The target is a DUF3786 domain-containing protein from Carboxydothermus. Its binding site combines a helical stretch near the N terminus, bearing both charged and hydrophobic side chains, with a neighbouring loop and strand.

Target sequence: MSPFKNALKEFIFYAGRHRIAERTGGKLCGDKIYLKYLGQNIYFDLTRFTFSSLKLDEFDKTLIIRYFYQASGFPPKNRWLSFLDLPEGMHHYQPFIYEALKPLAEKAFLPERLSSLNAVKLAFGSESYQIYPLPRLPLAVIKWDNQKSQVLFDQVCLSYLKTVDLYVLGIKTVNYLTGGI

The starting design is a helical minibinder of 66 residues: MLRRRKAFQLMALYFADSDDAESQRKAREVSRLLSSGRTSRRKFRKYYRYFKKNFGKKAKDFRRLR

Structure prediction before any mutation:
């Protein structure tokens, strides 16, 4: 059974439709949960188990479903964790460097994409922002210089997603902000 | 009612995961029942009979429904 299908099975067991809306920053309308994901307003159909967007790949879908059934509802902790601070973060760190940190250091942010993630400027490095790739998950993206960068996760992120999904989210966030697809 | 809808969703998931043509047809039928709200007890017995016959080892998952 694929990772996505396994996530849907867990969703069936654990998810309460009203609790999902309350805890995720999504909105329940009929049989649909509306959510802002990487700057795009999407919905998940609770009857058909389908997403509104054809641009979402299997990693997006799996991550969003896990976000739905794992969401704590807790507010931000206002404490930043690096990727290496995440449980088992070292296991994924090399791919994270090449897929997220290198592009983040080298490529300019697209201003409209920053705005779409509710960016607030931070005082780190040469350029940095707090952003919301998902409604309850603040990340920081930092350009220290043209060779060194960082993605930080609010500590609350671990109460919504595990490291394997935060890895995916970090990569997709950087790609979105820097003009990737 | 809530448990019955979840039970239909679980069956549809397993039916759609199968490469068997009959199971694929059953997945589409259950999806339409879910969309139309026609998830009656009588319909449940029909699809559960097929599920037990063809996916019996997965029946333990129904104990996890609330």
């Amino acid at each position: 059974m694929s990772p996505f299908k396994n996530a849907l099975k867990e969703f069936i067991f654990y998810a309460g439709r009203h609790r999902i809306a309350e805890r995720t920053g999504g909105k329940l309308c009929g049989d649909k949960i509306y959510l802002k994901y990487l700057g795009q307003n999407i919905y998940f159909d609770l009857t058909r188990f389908t997403f509104s967007s054809l641009k979402l790949d299997e990693f997006d879908k799996t991550l969003i479903i896990r976000y739905f059934y794992q969401a704590s509802g807790f507010p931000p902790k206002n404490r930043w964790l690096s990727f290496l601070d995440l449980p088992e973060g070292m296991h994924h760190y090399q791919p994270f460097i090449y897929e997220a940190l290198k592009p983040l250091a080298e490529k300019a942010f697209l201003p409209e994409r920053l705005s779409s993630l509710n960016a607030v400027k931070l005082a780190f490095g040469s350029e940095s922002y707090q952003i919301y790739p998902l409604p309850r998950l603040p990340l920081a993206v930092i350009k220290w210089d043209n060779q060194k960068s960082q993605v930080l996760f609010d500590q609350v992120c671990l109460s919504y997603l595990k490291t394997v999904d935060l890895y995916v989210l970090g990569i997709k966030t950087v790609n979105y902000l820097t003009g990737g697809i | 009612m809530l448990r019955r809808r979840k039970a239909f969703q679980l069956m549809a998931l397993y039916f759609a995961d199968s490469d068997d043509a009959e199971s694929q047809r059953k997945a589409r039928e259950v999806s339409r029942l879910l969309s139309s709200g026609r998830t009656s007890r009588r319909k449940f017995r029909k699809y559960y009979r097929y599920f037990k016959k063809n996916f019996g080892k997965k029946a333990k998952d129904f104990r996890r429904l609330r």

All structures and affinity changes here are computational predictions, not measurements. Each variant is made from the running best, initially the starting design. Residues belong to the binder unless marked as the target's.

The first variant, D17M, replaces a helix 1 aspartate that lies against target K5 and forms a salt bridge with it. Predicted affinity decreases sharply, and no reliable binding pose emerges. Methionine cannot pair with the lysine's positive charge, which probably explains the loss.

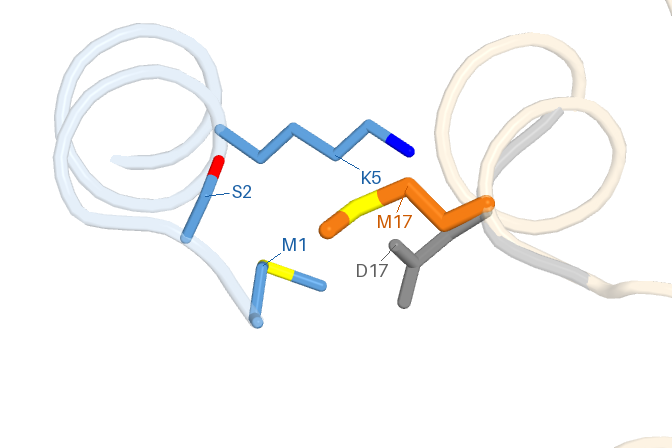
D17M laid onto the earlier design's pose, with the old side chain gray, the new one orange, and target M1, S2 and K5 blue. These views use one predicted model apiece and draw its polar contacts as dashes; some don't hold up in repeat predictions, and the text doesn't count them.

In L34N+D61M, the helix 2 leucine only grazes target T47, while the helix 3 aspartate forms a salt bridge with target K9 and rests on target F13. The pair is expected to reduce affinity greatly. The binder can no longer be placed with confidence. Removing a lysine's partner is again a plausible cause, although the polar asparagine may contribute.

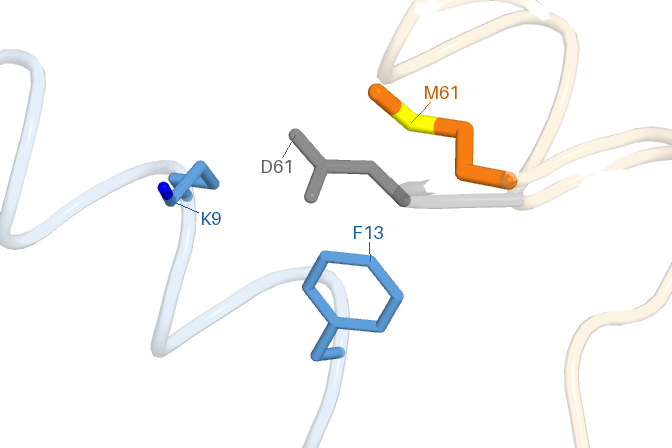
D61M beside target K9 and F13.

F51V shrinks a helix 3 residue that has no lasting contact with the target. Predicted affinity is essentially unchanged, so the starting design remains the running best. Valine also stays out of the interface. Elsewhere, R64 loses its salt bridge to target E10 and its hydrogen bond to target Y14, apparently at little net cost.

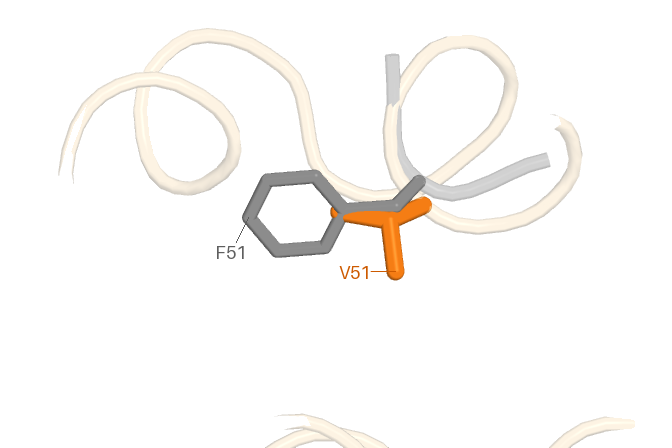
F51V, with no target residue near enough to draw.

S35E alters a helix 2 serine that brushes target T47 and R48. Predicted affinity increases, and this variant becomes the running best. The glutamate lies along target R48 and forms a salt bridge with it, while R64 gives up its hydrogen bond to target Y14. Greater reach and a complementary charge probably suit this loop.

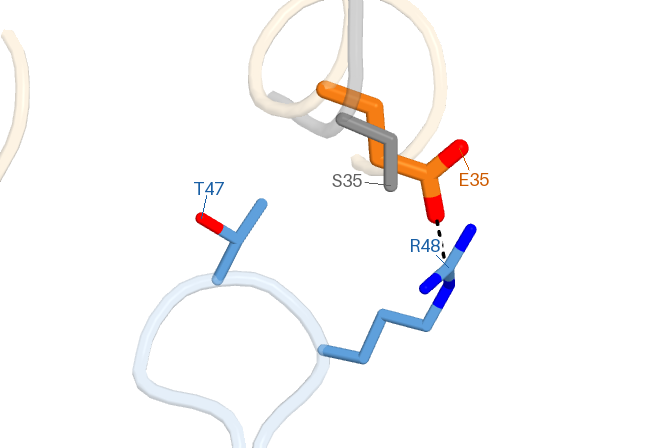
S35E beside target T47 and R48.

K6E+L13Y changes two helix 1 residues. K6 leans on target I12 and hydrogen-bonds to the backbone of target I12 and A15, while L13 nestles among target K5, L8 and K9. A large decrease in predicted affinity follows, with no dependable pose. Glutamate cannot donate lysine's hydrogen bonds, and tyrosine may be too bulky for the leucine's space; either could be responsible.

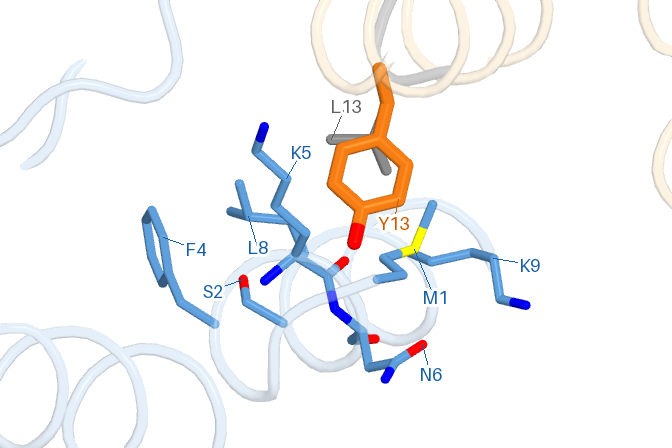
L13Y laid onto the earlier design's pose, near target residues including K5, L8 and K9.

L2S+S40T exchanges two loop residues, neither in steady contact with the target. Together the substitutions are expected to enhance affinity, and both join the running best. The new residues also make no lasting contact. R5 loses a potentially repulsive approach to target R17, but also a salt bridge to target D31, so the contacts do not clearly explain the gain.

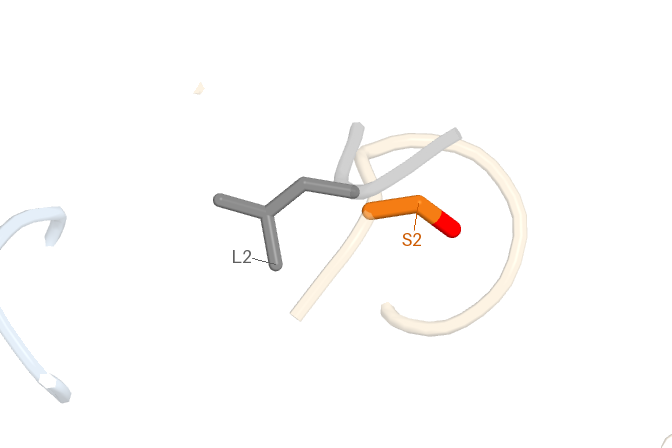
L2S, with no target residue within drawing range.

L10I+L34A replaces a helix 1 leucine resting on target K9 and F13, and the leucine that skims target T47. Predicted affinity decreases steeply. I10 keeps the old partners and adds target I12, but A34 falls out of contact and R5 loses a hydrogen bond to target T47. Isoleucine's branching near the backbone may suit the helix poorly, or alanine may leave the target loop unsupported.

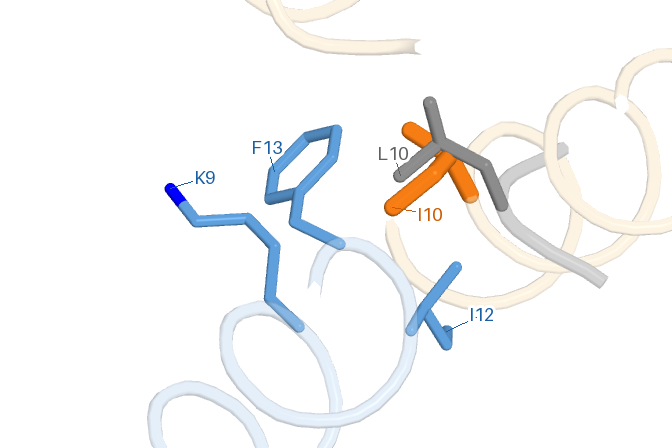
L10I among target K9, I12 and F13.

A16G+L34I changes residues on the fringe of the interface, in light contact with target K5 and T47 respectively. Predicted affinity increases, and the running best takes on both substitutions. The backbone of G16 hydrogen-bonds to target K5, and I34 settles against target T47. Glycine may let the lysine approach helix 1, and isoleucine may fit the loop more closely, but their contributions cannot be separated.

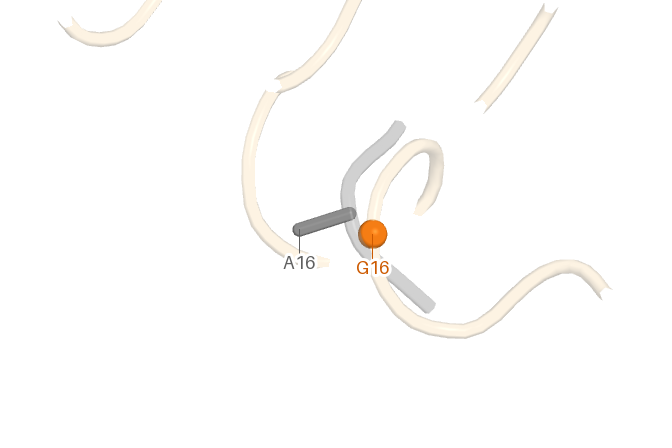
A16G, with no target residue close enough to appear.

In M1W+D17E, the terminal methionine touches target R17, while the aspartate contacts target M1 and pairs with target K5. This combination is expected to reduce affinity and is set aside. Yet W1 spreads across target F11, R17 and L46, E17 retains the aspartate's contacts, and K6 and R64 regain earlier ones. The contacts do not account for the decrease, a reminder that a broader interface need not be a better one.

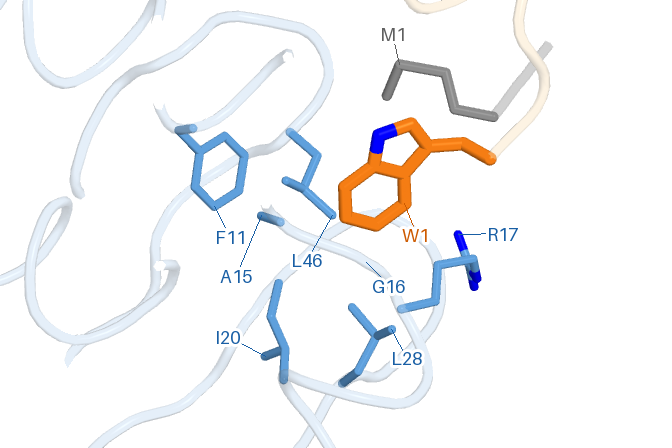
M1W near target residues including F11, R17 and L46.

L10F+L13M replaces the leucines that together cover target K5, L8, K9 and F13. Predicted affinity decreases greatly, and the pose becomes uncertain. Both replacements are hydrophobic, which suggests that shape matters too: phenylalanine may crowd the target helix, or flexible methionine may fill its space less well.

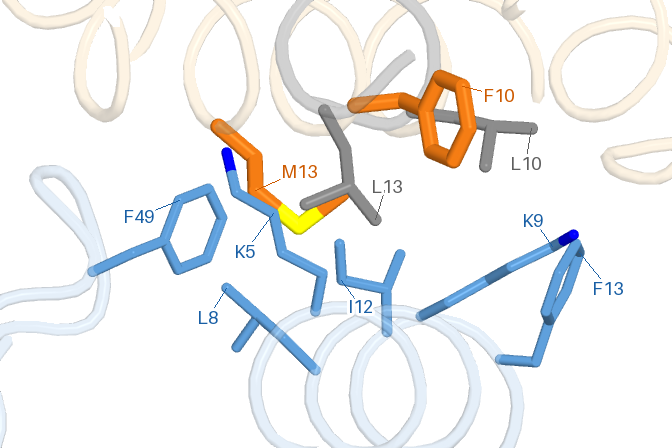
L10F+L13M facing target K5, L8, K9, I12, F13 and F49.

Q9N+D17Q shortens a helix 1 glutamine that lies on target I12 and F49 and hydrogen-bonds to the backbone of target L46. It also neutralizes the partner of target K5. The result is a large decrease in predicted affinity, without a trustworthy pose. Asparagine may fall short of the target backbone, and glutamine at position 17 cannot form a salt bridge.

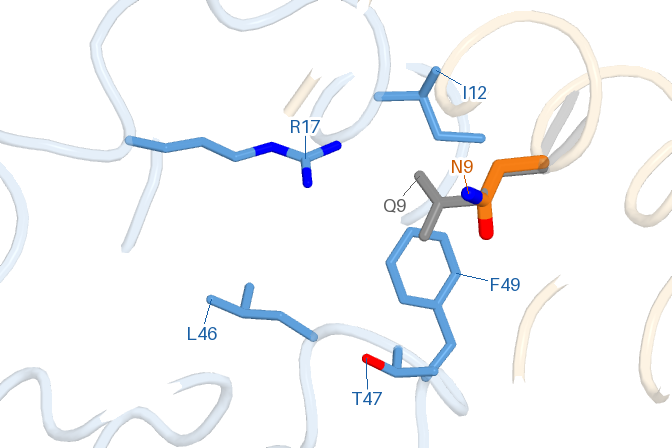
Q9N laid onto the earlier design's pose, with target I12, R17, L46, T47 and F49.

E35S+R63L reverts the glutamate, which in the running best rests against target T47 and R48, and replaces a helix 3 arginine outside the interface. These substitutions are expected to reduce affinity markedly. S35 makes only glancing contact with the loop, and L63 has no steady partner, although K6 and Q9 gain contacts. The earlier benefit of S35E alone points to the reversion as a likely cause, without excluding R63L.

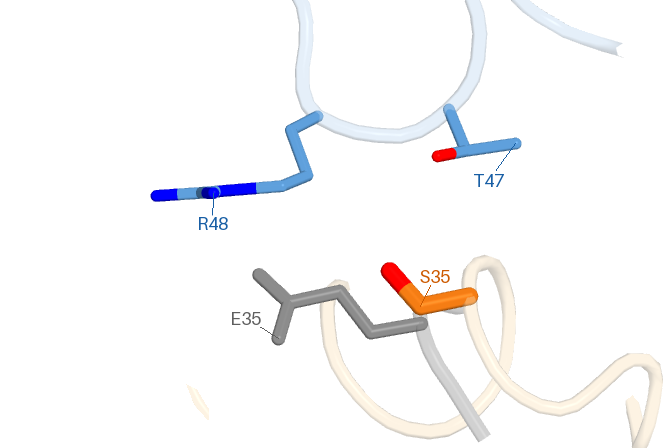
E35S next to target T47 and R48.

Q9V+L10I alters neighbours in helix 1: the glutamine that reaches target I12, L46 and F49, and the leucine on target K9 and F13. Predicted affinity decreases sharply, and no convincing complex is modelled. Valine cannot make the glutamine's side-chain hydrogen bond, and adjacent β-branched residues may also weaken the helix.

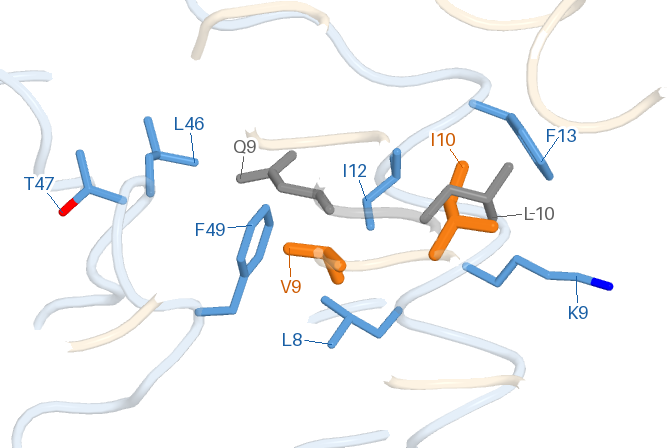
Q9V+L10I with target residues including K9, I12, F13, L46 and F49.

R5L+L13Q replaces the helix 1 arginine that hydrogen-bonds to target T47 and the leucine among target K5, L8 and K9. The pair is expected to reduce affinity severely, and the binder's placement is left unresolved. Leucine lacks arginine's hydrogen-bonding group, while polar glutamine probably suits neither target L8 nor the hydrocarbon stems of the flanking lysines.

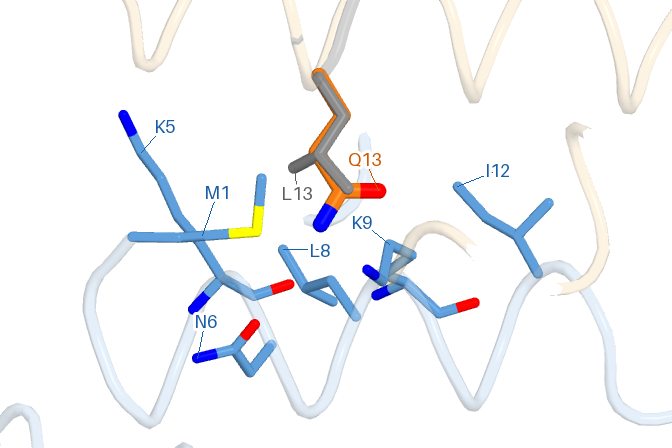
L13Q laid onto the earlier design's pose, near target residues including K5, L8, K9 and I12.

R64V changes a helix 3 arginine that pairs with target E10 and lies against target F13. Predicted affinity decreases greatly. Valine still touches target F13, but the salt bridge disappears, and binder Y14 stops resting on target K9; new contacts by K6 and Q9 do not compensate. Since F51V loses the same bridge at little cost, arginine's length or its influence on neighbouring contacts may matter more than the bridge itself.

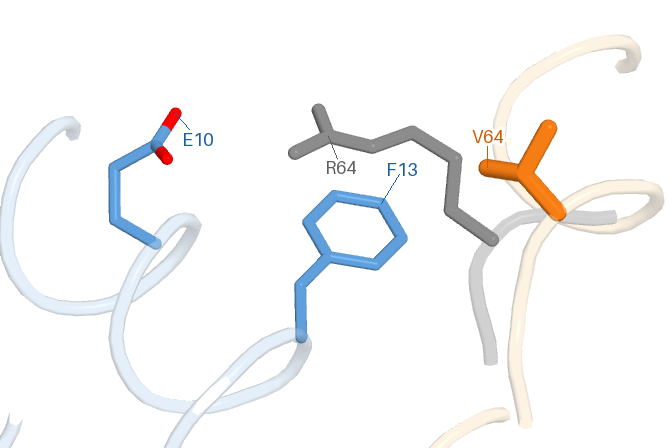
R64V beside target E10 and F13.

L13Q+E35Q puts glutamine in place of both the leucine on target K5, L8 and K9 and the glutamate on target T47 and R48. Predicted affinity decreases by a wide margin, with no reliable pose. Both variants containing L13Q fare poorly, consistent with a need for hydrophobic packing there, though losing the negative charge near target R48 may also count.

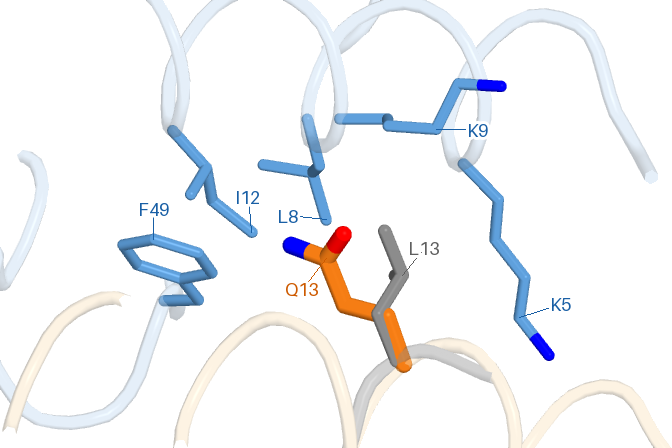
L13Q laid onto the earlier design's pose, with target K5, L8, K9, I12 and F49.

The best design overall carries L2S+A16G+L34I+E35 in place of the original residues, together with S40T; written in full, it is L2S+A16G+L34I+S35E+S40T. Its predicted affinity is far higher than that of the starting design, and its interface is modelled with confidence.

Final sequence: MSRRRKAFQLMALYFGDSDDAESQRKAREVSRLIESGRTTRRKFRKYYRYFKKNFGKKAKDFRRLR

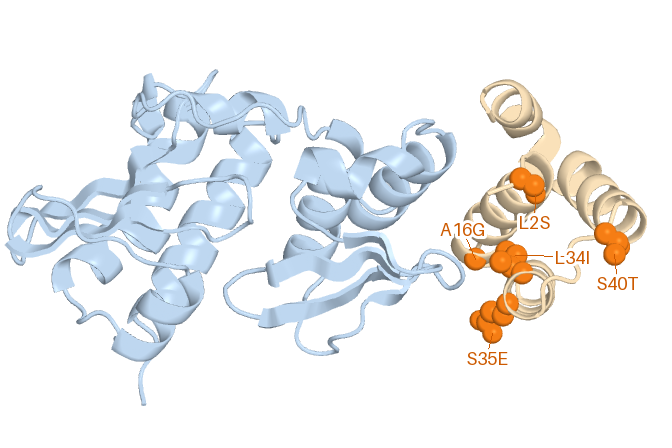
The final complex, with the target pale blue, the binder pale orange, and side chains that differ from the start as orange spheres.

For this target, the predictions favor a closely fitted hydrophobic centre bordered by complementary charges. Helix 1 supplies the centre: L10 and L13 cover target K5, L8, K9 and F13, Y14 meets target M1 and K9, and Q9 offers an amide long enough to reach the backbone of target L46. Around it, aspartates at positions 17 and 61 pair with target K5 and K9, and arginine at position 64 spans target E10 and F13. At target T47 and R48, glutamate at position 35 is the only gain traced to a single substitution. G16 with I34, and S2 with T40, are supported only as pairs.

The predictions argue against neutralizing D17 or shortening R64 to valine. On the less direct evidence of paired substitutions, they also disfavor removing the charge at position 35 or 61, shortening Q9, placing asparagine or alanine at position 34, and exchanging the central leucines for aromatic, polar or differently shaped hydrophobic residues.